Q: The target is a DUF1798 domain-containing protein: MKNEALIQSSEKLMQYNNEANVKKRELTEYDFYKDMKPFVDMVDEELKKWKELAYKWIKEEKPKYIHVQQIDQVYDNLQTNVLQCFVNKGKGKRFFETHQAISYTLQNIVEQCK

The starting nanobody, numbered sequentially along its chain, is: EVQLLESGGGEVQPGGSLRLSCAASGFSVSSYLMSWYRQAPGKQREWVSTITRDGTPFYAESVKGRFTISRDNAKNTLYLQMSSLRAEDTAVYYCAKTDSVSAVLFGTPELYWGQGTLVTVKP

Co-folded model of the target and the binder:
Amino acid sequence: MKNEALIQSSEKLMQYNNEANVKKRELTEYDFYKDMKPFVDMVDEELKKWKELAYKWIKEEKPKYIHVQQIDQVYDNLQTNVLQCFVNKGKGKRFFETHQAISYTLQNIVEQCK
Amino acid sequence: EVQLLESGGGEVQPGGSLRLSCAASGFSVSSYLMSWYRQAPGKQREWVSTITRDGTPFYAESVKGRFTISRDNAKNTLYLQMSSLRAEDTAVYYCAKTDSVSAVLFGTPELYWGQGTLVTVKP
């Protein structure tokens, strides 16, 4: 597969998604925000880069099993889960289900780029 | 061109309620992180609430349980329903749009803001 930039960016988002899961379990609060800002900035930057790469890949290579809606879902879901790290909005079940959905789609993108 | 027009502010007694509106043009409110901020005289602007693209609401701890953010996509309007108002809620309230979680939480000067709407809670 020839989509190294998309593969690398997708793998970075998988790492960030896992890091968000760890931060959520540590009961992150506003008094940790000075450590969280660099993380949030990196996720914001990588999400924008990744979305452009993923849209280009879909337009040019037309993969059978990945569509624009799944790209948008990863984007939206990771933004929401990163916000959730600061604001403890109840139980972690919905957060974890969203974390798994992000991981699943990113893994599929990496597999189809091979 | 992007425009945000806040309205619905006014004077209210402690324990009262107000609904703020933010009419948006030049973009769809459902396509961005939409937020409310407030600034009391002599204080820094502080984050109040955000609604994400998927409709998930988030609140600052100081307003949780008393304020509700919502939007009407057909009217392209963001709302903040405020109840159980306290003197410390007195501020100019601003709406803002962004596609950045960092801008939401840490408030960047690049966010587009309206002129704001004043909420005064009298003793």

A: Every structure and outcome here is a computer prediction, not a measurement.

Q: The binder's F106, in CDR3, rests against the target's Y33 and K37. Does F106→Y give the target a stronger partner?

A: No, a far weaker one is predicted. No reliable bound structure emerges, so the contacts cannot explain the cost of the added hydroxyl.

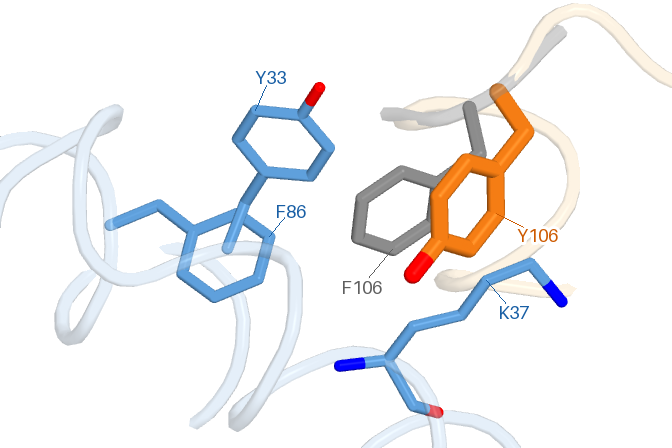
F106→Y is overlaid on the earlier pose, with the old side chain gray, the new one orange and target Y33, K37 and F86 blue. These views use one predicted model apiece and draw its polar contacts as dashes; only those that persist from model to model count as bonds in the text.

Q: In CDR1, L33 touches target Q79, and in CDR2, Y59 grazes target V87. Would L33→N + Y59→H tighten or loosen the grip?

A: Loosen it greatly, in the prediction, leaving no dependable pose. Both side chains become more polar, but neither can be blamed alone.

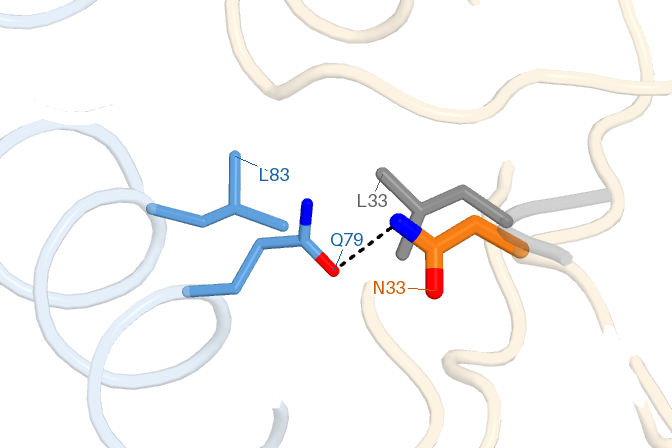
L33→N is shown with target Q79 and L83.

Q: P57 in CDR2 has no lasting contact, and V104 in CDR3 brushes target L83. Is P57→V + V104→F worse at binding?

A: Yes, it is predicted to be much worse, and its placement is uncertain. A phenyl ring may be too bulky here, though losing proline could also matter.

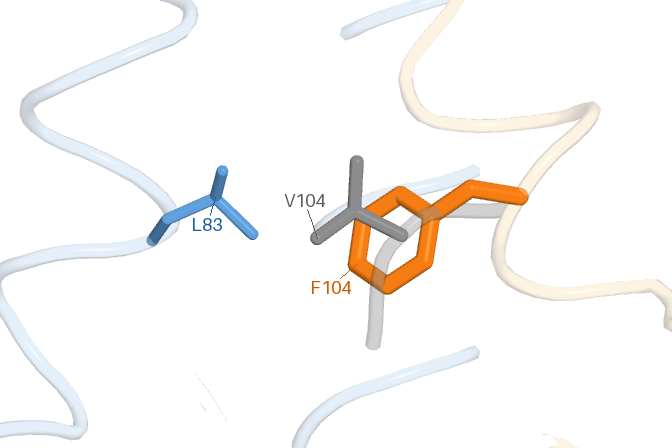
V104→F appears beside target L83.

Q: The neighbouring F58 lies against target T80, L83, Q84 and V87. Tighter or looser binding after P57→T + F58→L?

A: Tighter, as modelled, so this replaces the start as the working design. L58 keeps those contacts except T80, and T57 has no stable partner. The binder's T52 now settles against target T80, while its D99 trades a salt bridge to target K48 for packing and a hydrogen bond with target Y75. The smaller leucine may let CDR2 seat better.

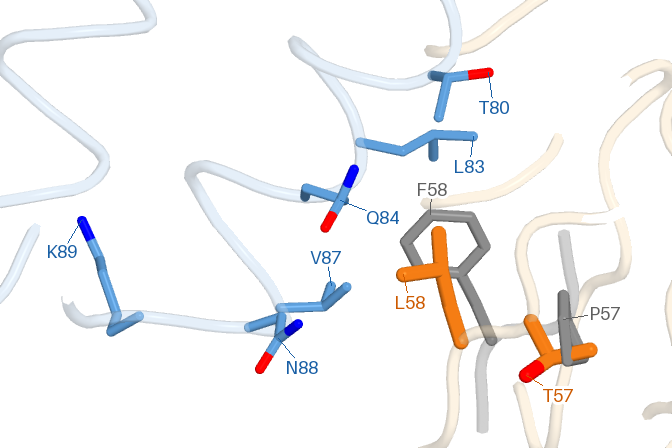
P57→T + F58→L is shown with target T80, L83, Q84, V87, N88 and K89.

Q: R53 forms a salt bridge with target D76, L58 covers target L83, Q84 and V87, and V101 nestles among target V40, Q79 and L83. True or false: R53→H + L58→F + V101→M binds less tightly than the working design.

A: True, far less tightly by prediction. H53 hydrogen-bonds to target D76 and Q79 but lacks the salt bridge, F58 reaches target N88, and M101 extends to target V43 and V82. The lost charge pair or the added bulk may outweigh these new contacts.

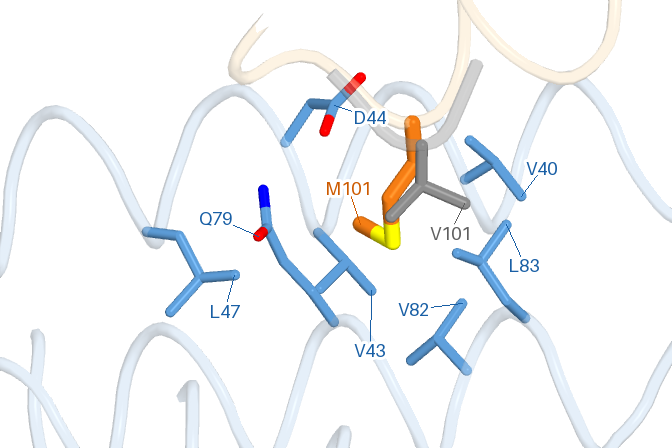
V101→M sits among target V40, V43, D44, L47, Q79, V82 and L83.

Q: D54 skims target N77, T80 and R94, while L58 and L105 both meet target L83. Does D54→Y + L58→Q + L105→F make a stronger partner?

A: No, a much weaker one is expected. Y54 lies against target D72, Q73 and D76, and F105 adds target M36 and V87, but Q58 retains only target Q84. Polar glutamine plausibly suits this hydrophobic patch poorly, though its effect is not isolated.

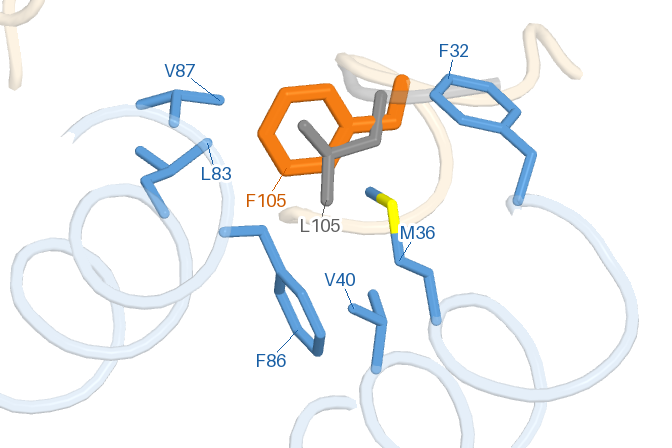
L105→F is drawn with target F32, M36, V40, L83, F86 and V87.

Q: S102 in CDR3 hydrogen-bonds to target D41 and, through its backbone, D44. Would S102→Y tighten or loosen the grip?

A: Loosen it, the prediction says. Tyrosine leans on target K37, V40 and D41 and keeps the backbone bond, but loses the hydrogen bond to D41. A short hydroxyl side chain seems better placed for that carboxylate.

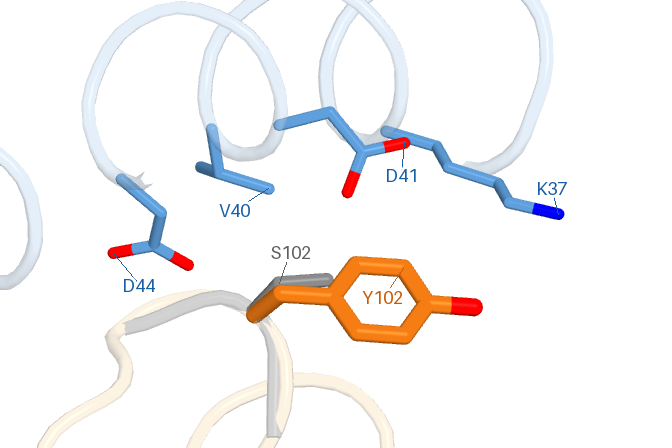
S102→Y appears with target K37, V40, D41 and D44.

Q: R53 pairs with target D76, D99 bonds to target Y75 and Q79, and V101 touches target V40, Q79 and L83. Is R53→N + D99→F + V101→D worse at binding?

A: Yes, far worse as computed, with no trustworthy pose. Possible causes include removing polar partners and putting a negative charge among hydrophobic residues, close to target D44.

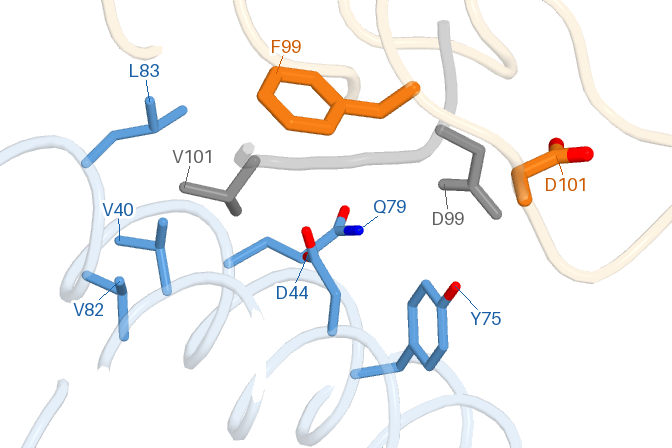
D99→F + V101→D is overlaid on the earlier pose with target V40, D44, Y75, Q79, V82 and L83.

Q: T52 hydrogen-bonds to target T80, beside R53's salt bridge, and V101 sits by target V40 and L83. Tighter or looser after T52→H + R53→Y + V101→R?

A: Much looser is the prediction, and the complex is unresolved. Larger residues at 52 and 101 may not fit, and tyrosine cannot supply arginine's charge.

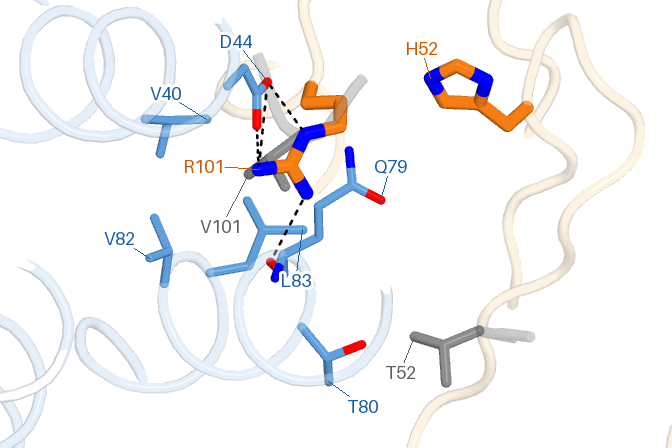
T52→H + V101→R is shown with target V40, D44, Q79, T80, V82 and L83.

Q: D54 makes only glancing contact with target N77, T80 and R94. True or false: D54→N binds less tightly.

A: False; it is predicted to bind more tightly, and the swap joins the working design. N54 hydrogen-bonds to target N77 and T80 and rests against T80. Its amide is about the size of the carboxylate but can donate hydrogen bonds, and it probably avoids repulsion from target D76.

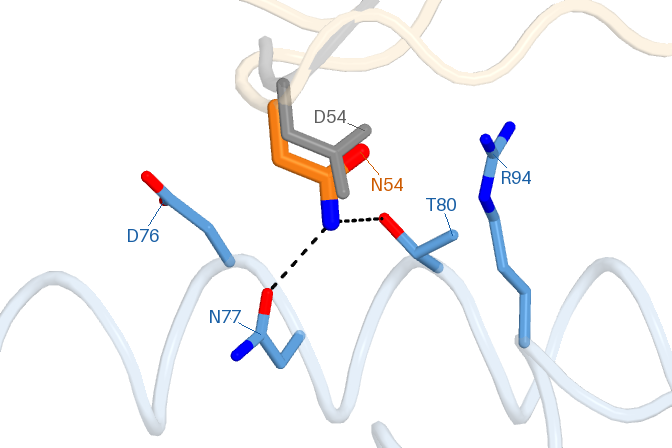
D54→N is drawn with target D76, N77, T80 and R94.

Q: F106 now lies against target F32, Y33, M36 and K37. Does F106→D make a stronger partner?

A: No, a weaker one, as modelled. D106 forms a salt bridge with target K37 but gives up the ring's packing. An exposed charge pair apparently cannot replace that hydrophobic cover.

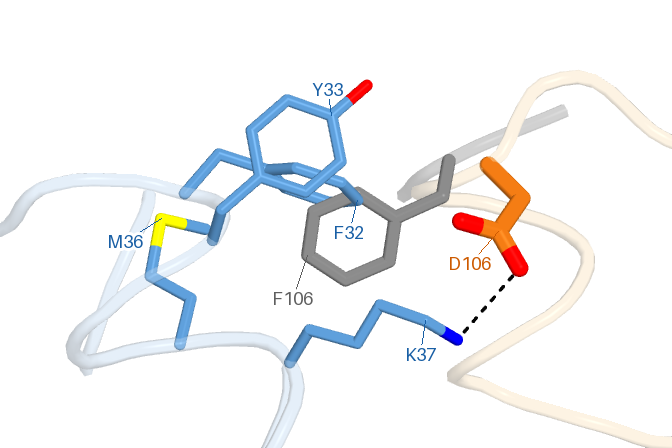
F106→D appears with target F32, Y33, M36 and K37.

Q: T50 grazes target L83, R53 pairs with target D76 near the like-charged K51, and L58 covers target L83, Q84 and V87. Would T50→S + R53→Y + L58→K tighten or loosen the grip?

A: Loosen it sharply, by prediction, with no credible bound arrangement. Losing the salt bridge and bringing a charge to a hydrophobic patch could both contribute.

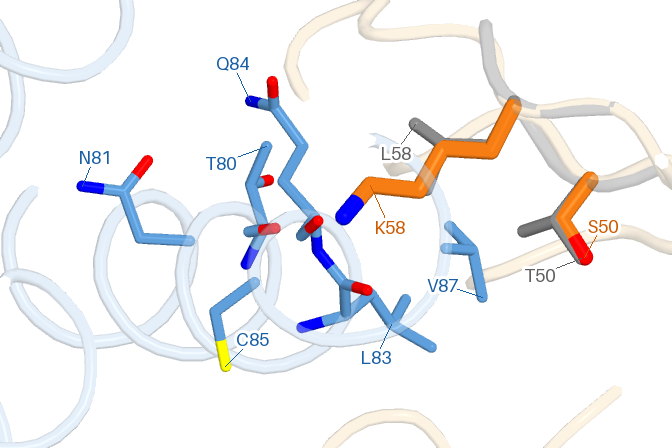
T50→S + L58→K is overlaid on the earlier pose with target T80, N81, L83, Q84, C85 and V87.

Q: L33 now only brushes target Q79 and L83. Is L33→I worse at binding?

A: No, the predictions are comparable, and the working design keeps leucine. I33 just reaches target Q79, suggesting that this marginal position accepts either isomer.

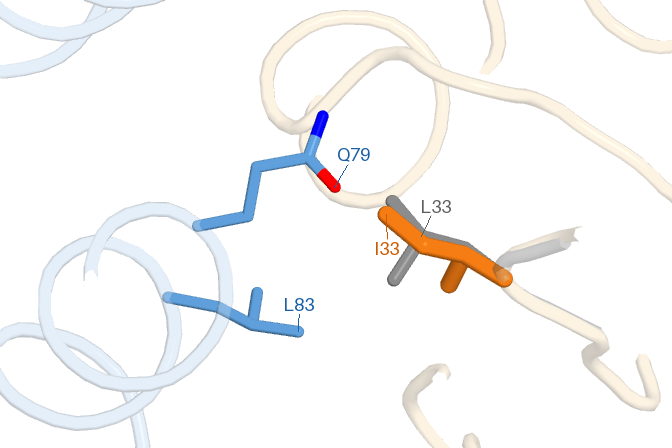
L33→I is shown beside target Q79 and L83.

Q: S100 hydrogen-bonds to target D44, V101 meets target V40, Q79 and L83, and F106 covers the patch around target M36. Tighter or looser after S100→G + V101→Y + F106→Y?

A: Far looser, as computed, without a reliable pose. F106→Y already scores as harmful alone in the starting design; glycine may also slacken the loop, and Y101 may crowd the interface.

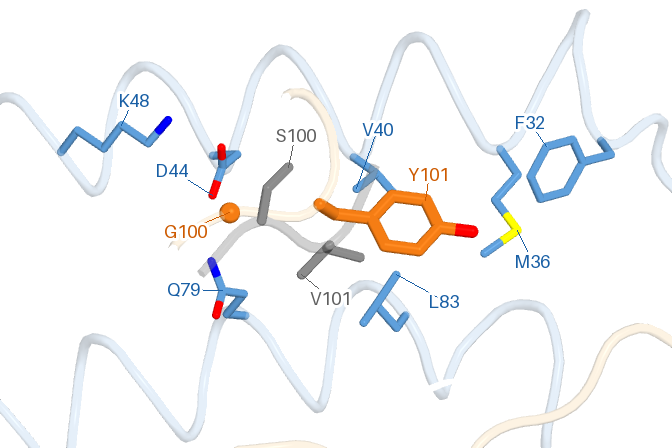
S100→G + V101→Y is drawn with target F32, M36, V40, D44, K48, Q79 and L83.

Q: S102 bonds to target D41, and F106 touches target F32, Y33, M36 and K37. True or false: S102→A + F106→Y binds less tightly.

A: True, in the prediction. A102 keeps only the backbone bond to target D44. Y106 touches target F32, K37 and V40 and bonds to K37's backbone, but leaves Y33 and M36. The missing serine hydroxyl and the shifted ring may each cost something.

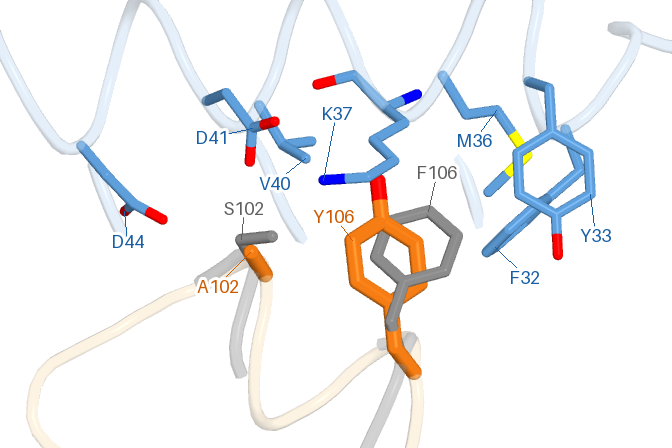
S102→A + F106→Y appears with target F32, Y33, M36, K37, V40, D41 and D44.

Q: L58 rests on target L83, Q84 and V87. Does restoring the ring with L58→F alone make a stronger partner?

A: No, a weaker one is predicted. F58 adds target T80 and N88, but the binder's T52 and N54 stop packing against T80, and its D99 loses the bond to target Y75. The ring seems to displace useful neighbours, which supports a role for leucine in the earlier gain.

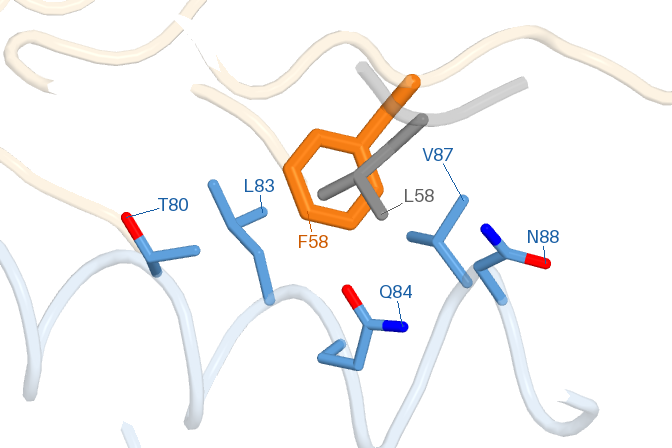
L58→F is shown with target T80, L83, Q84, V87 and N88.

Q: S28 in CDR1 and G107 in CDR3 lack steady contacts, while S100 bonds to target D44. Would S28→T + S100→T + G107→M tighten or loosen the grip?

A: Tighten it, as modelled, and all three swaps enter the working design. T100 presses against target D44 without the hydrogen bond, while T28 and M107 find no lasting partner. The binder's T50 now meets target L83, and its R53 replaces D99 against target Y75. CDR3 may be stiffer, but the contacts neither clearly explain the gain nor single out a swap.

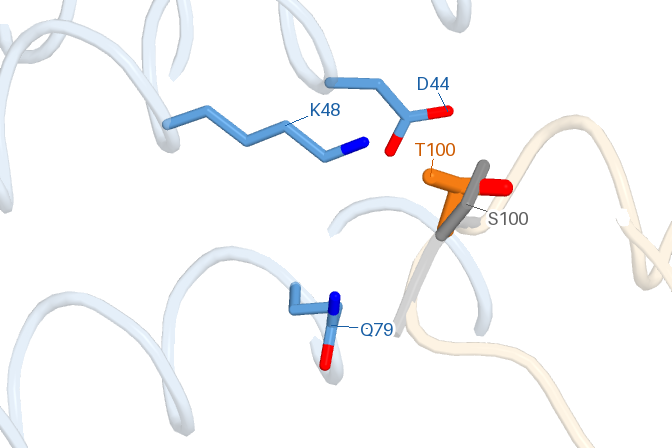
S100→T is drawn with target D44, K48 and Q79.

Q: N54 bonds to target N77 and T80, V101 touches target V40, Q79 and L83, and F106 meets target M36 and K37. Is N54→S + V101→L + F106→R worse at binding?

A: Yes, predicted to be far worse, with no settled pose. Serine may fall short of its partners, leucine may be too large, and arginine may repel target K37.

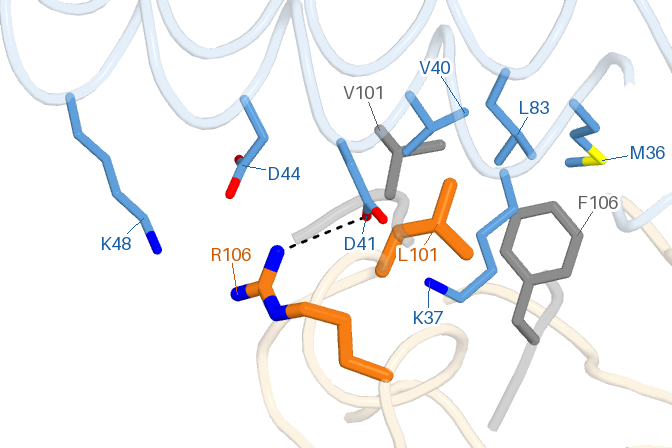
V101→L + F106→R appears with target M36, K37, V40, D41, D44, K48 and L83.

Q: T56 touches target T80, L58 covers target L83, Q84 and V87, and T100 meets target D44. Tighter or looser after T56→W + L58→I + T100→S?

A: Looser, by prediction. W56 adds target Q84 and R94, and S100 regains its bond to target D44. However, I58 loses target V87, and the binder's N54 and V104 lose their packing on target T80 and L83 respectively. Extra bulk or altered branching may unsettle CDR2.

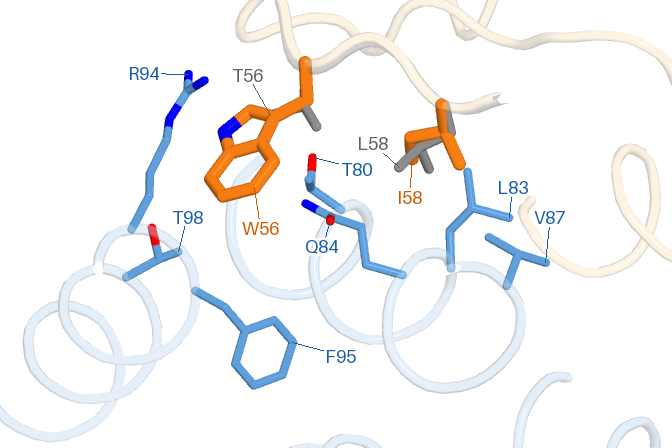
T56→W + L58→I is shown with target T80, L83, Q84, V87, R94, F95 and T98.

Q: Which design comes out best overall?

A: The one carrying S28→T + D54→N + P57→T + F58→L + S100→T + G107→M. It is predicted to bind far better than the start, with a confidently modelled interface: EVQLLESGGGEVQPGGSLRLSCAASGFTVSSYLMSWYRQAPGKQREWVSTITRNGTTLYAESVKGRFTISRDNAKNTLYLQMSSLRAEDTAVYYCAKTDTVSAVLFMTPELYWGQGTLVTVKP

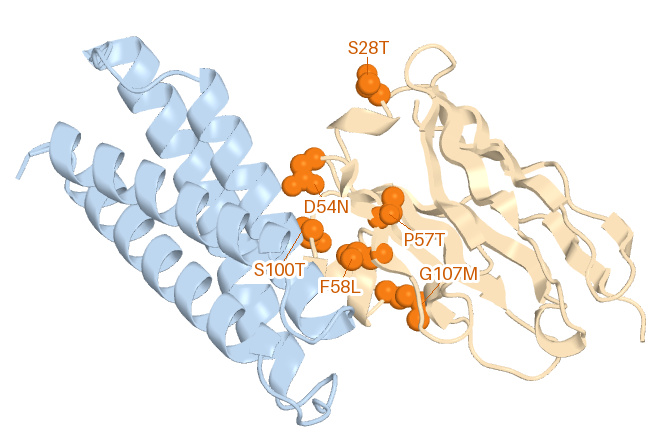
The whole final complex shows the target in pale blue, the binder in pale orange and side chains that differ from the start as orange spheres.

Q: What does this target want from a binder?

A: The predictions favor CDR2 and CDR3 fitting closely against its helices. In CDR2, that means threonine at 52 and a neutral amide at 54 bonding around target T80, arginine at 53 paired with target D76, and leucine at 58 over target L83 and V87. In CDR3, they favor compact valine at 101, a small hydroxyl at 102 for target D41, and phenylalanine at 106 against target M36 and K37. The case for 52, 53 and 101 is less certain, since they change only alongside other positions.

They disfavor a ring at 58, losing serine at 102, and a hydroxyl or charge at 106. Designs with polar residues at 58, or larger or charged ones at 101, also fare poorly. Bulky swaps often add contacts here while predicted binding falls, so check what their neighbours lose.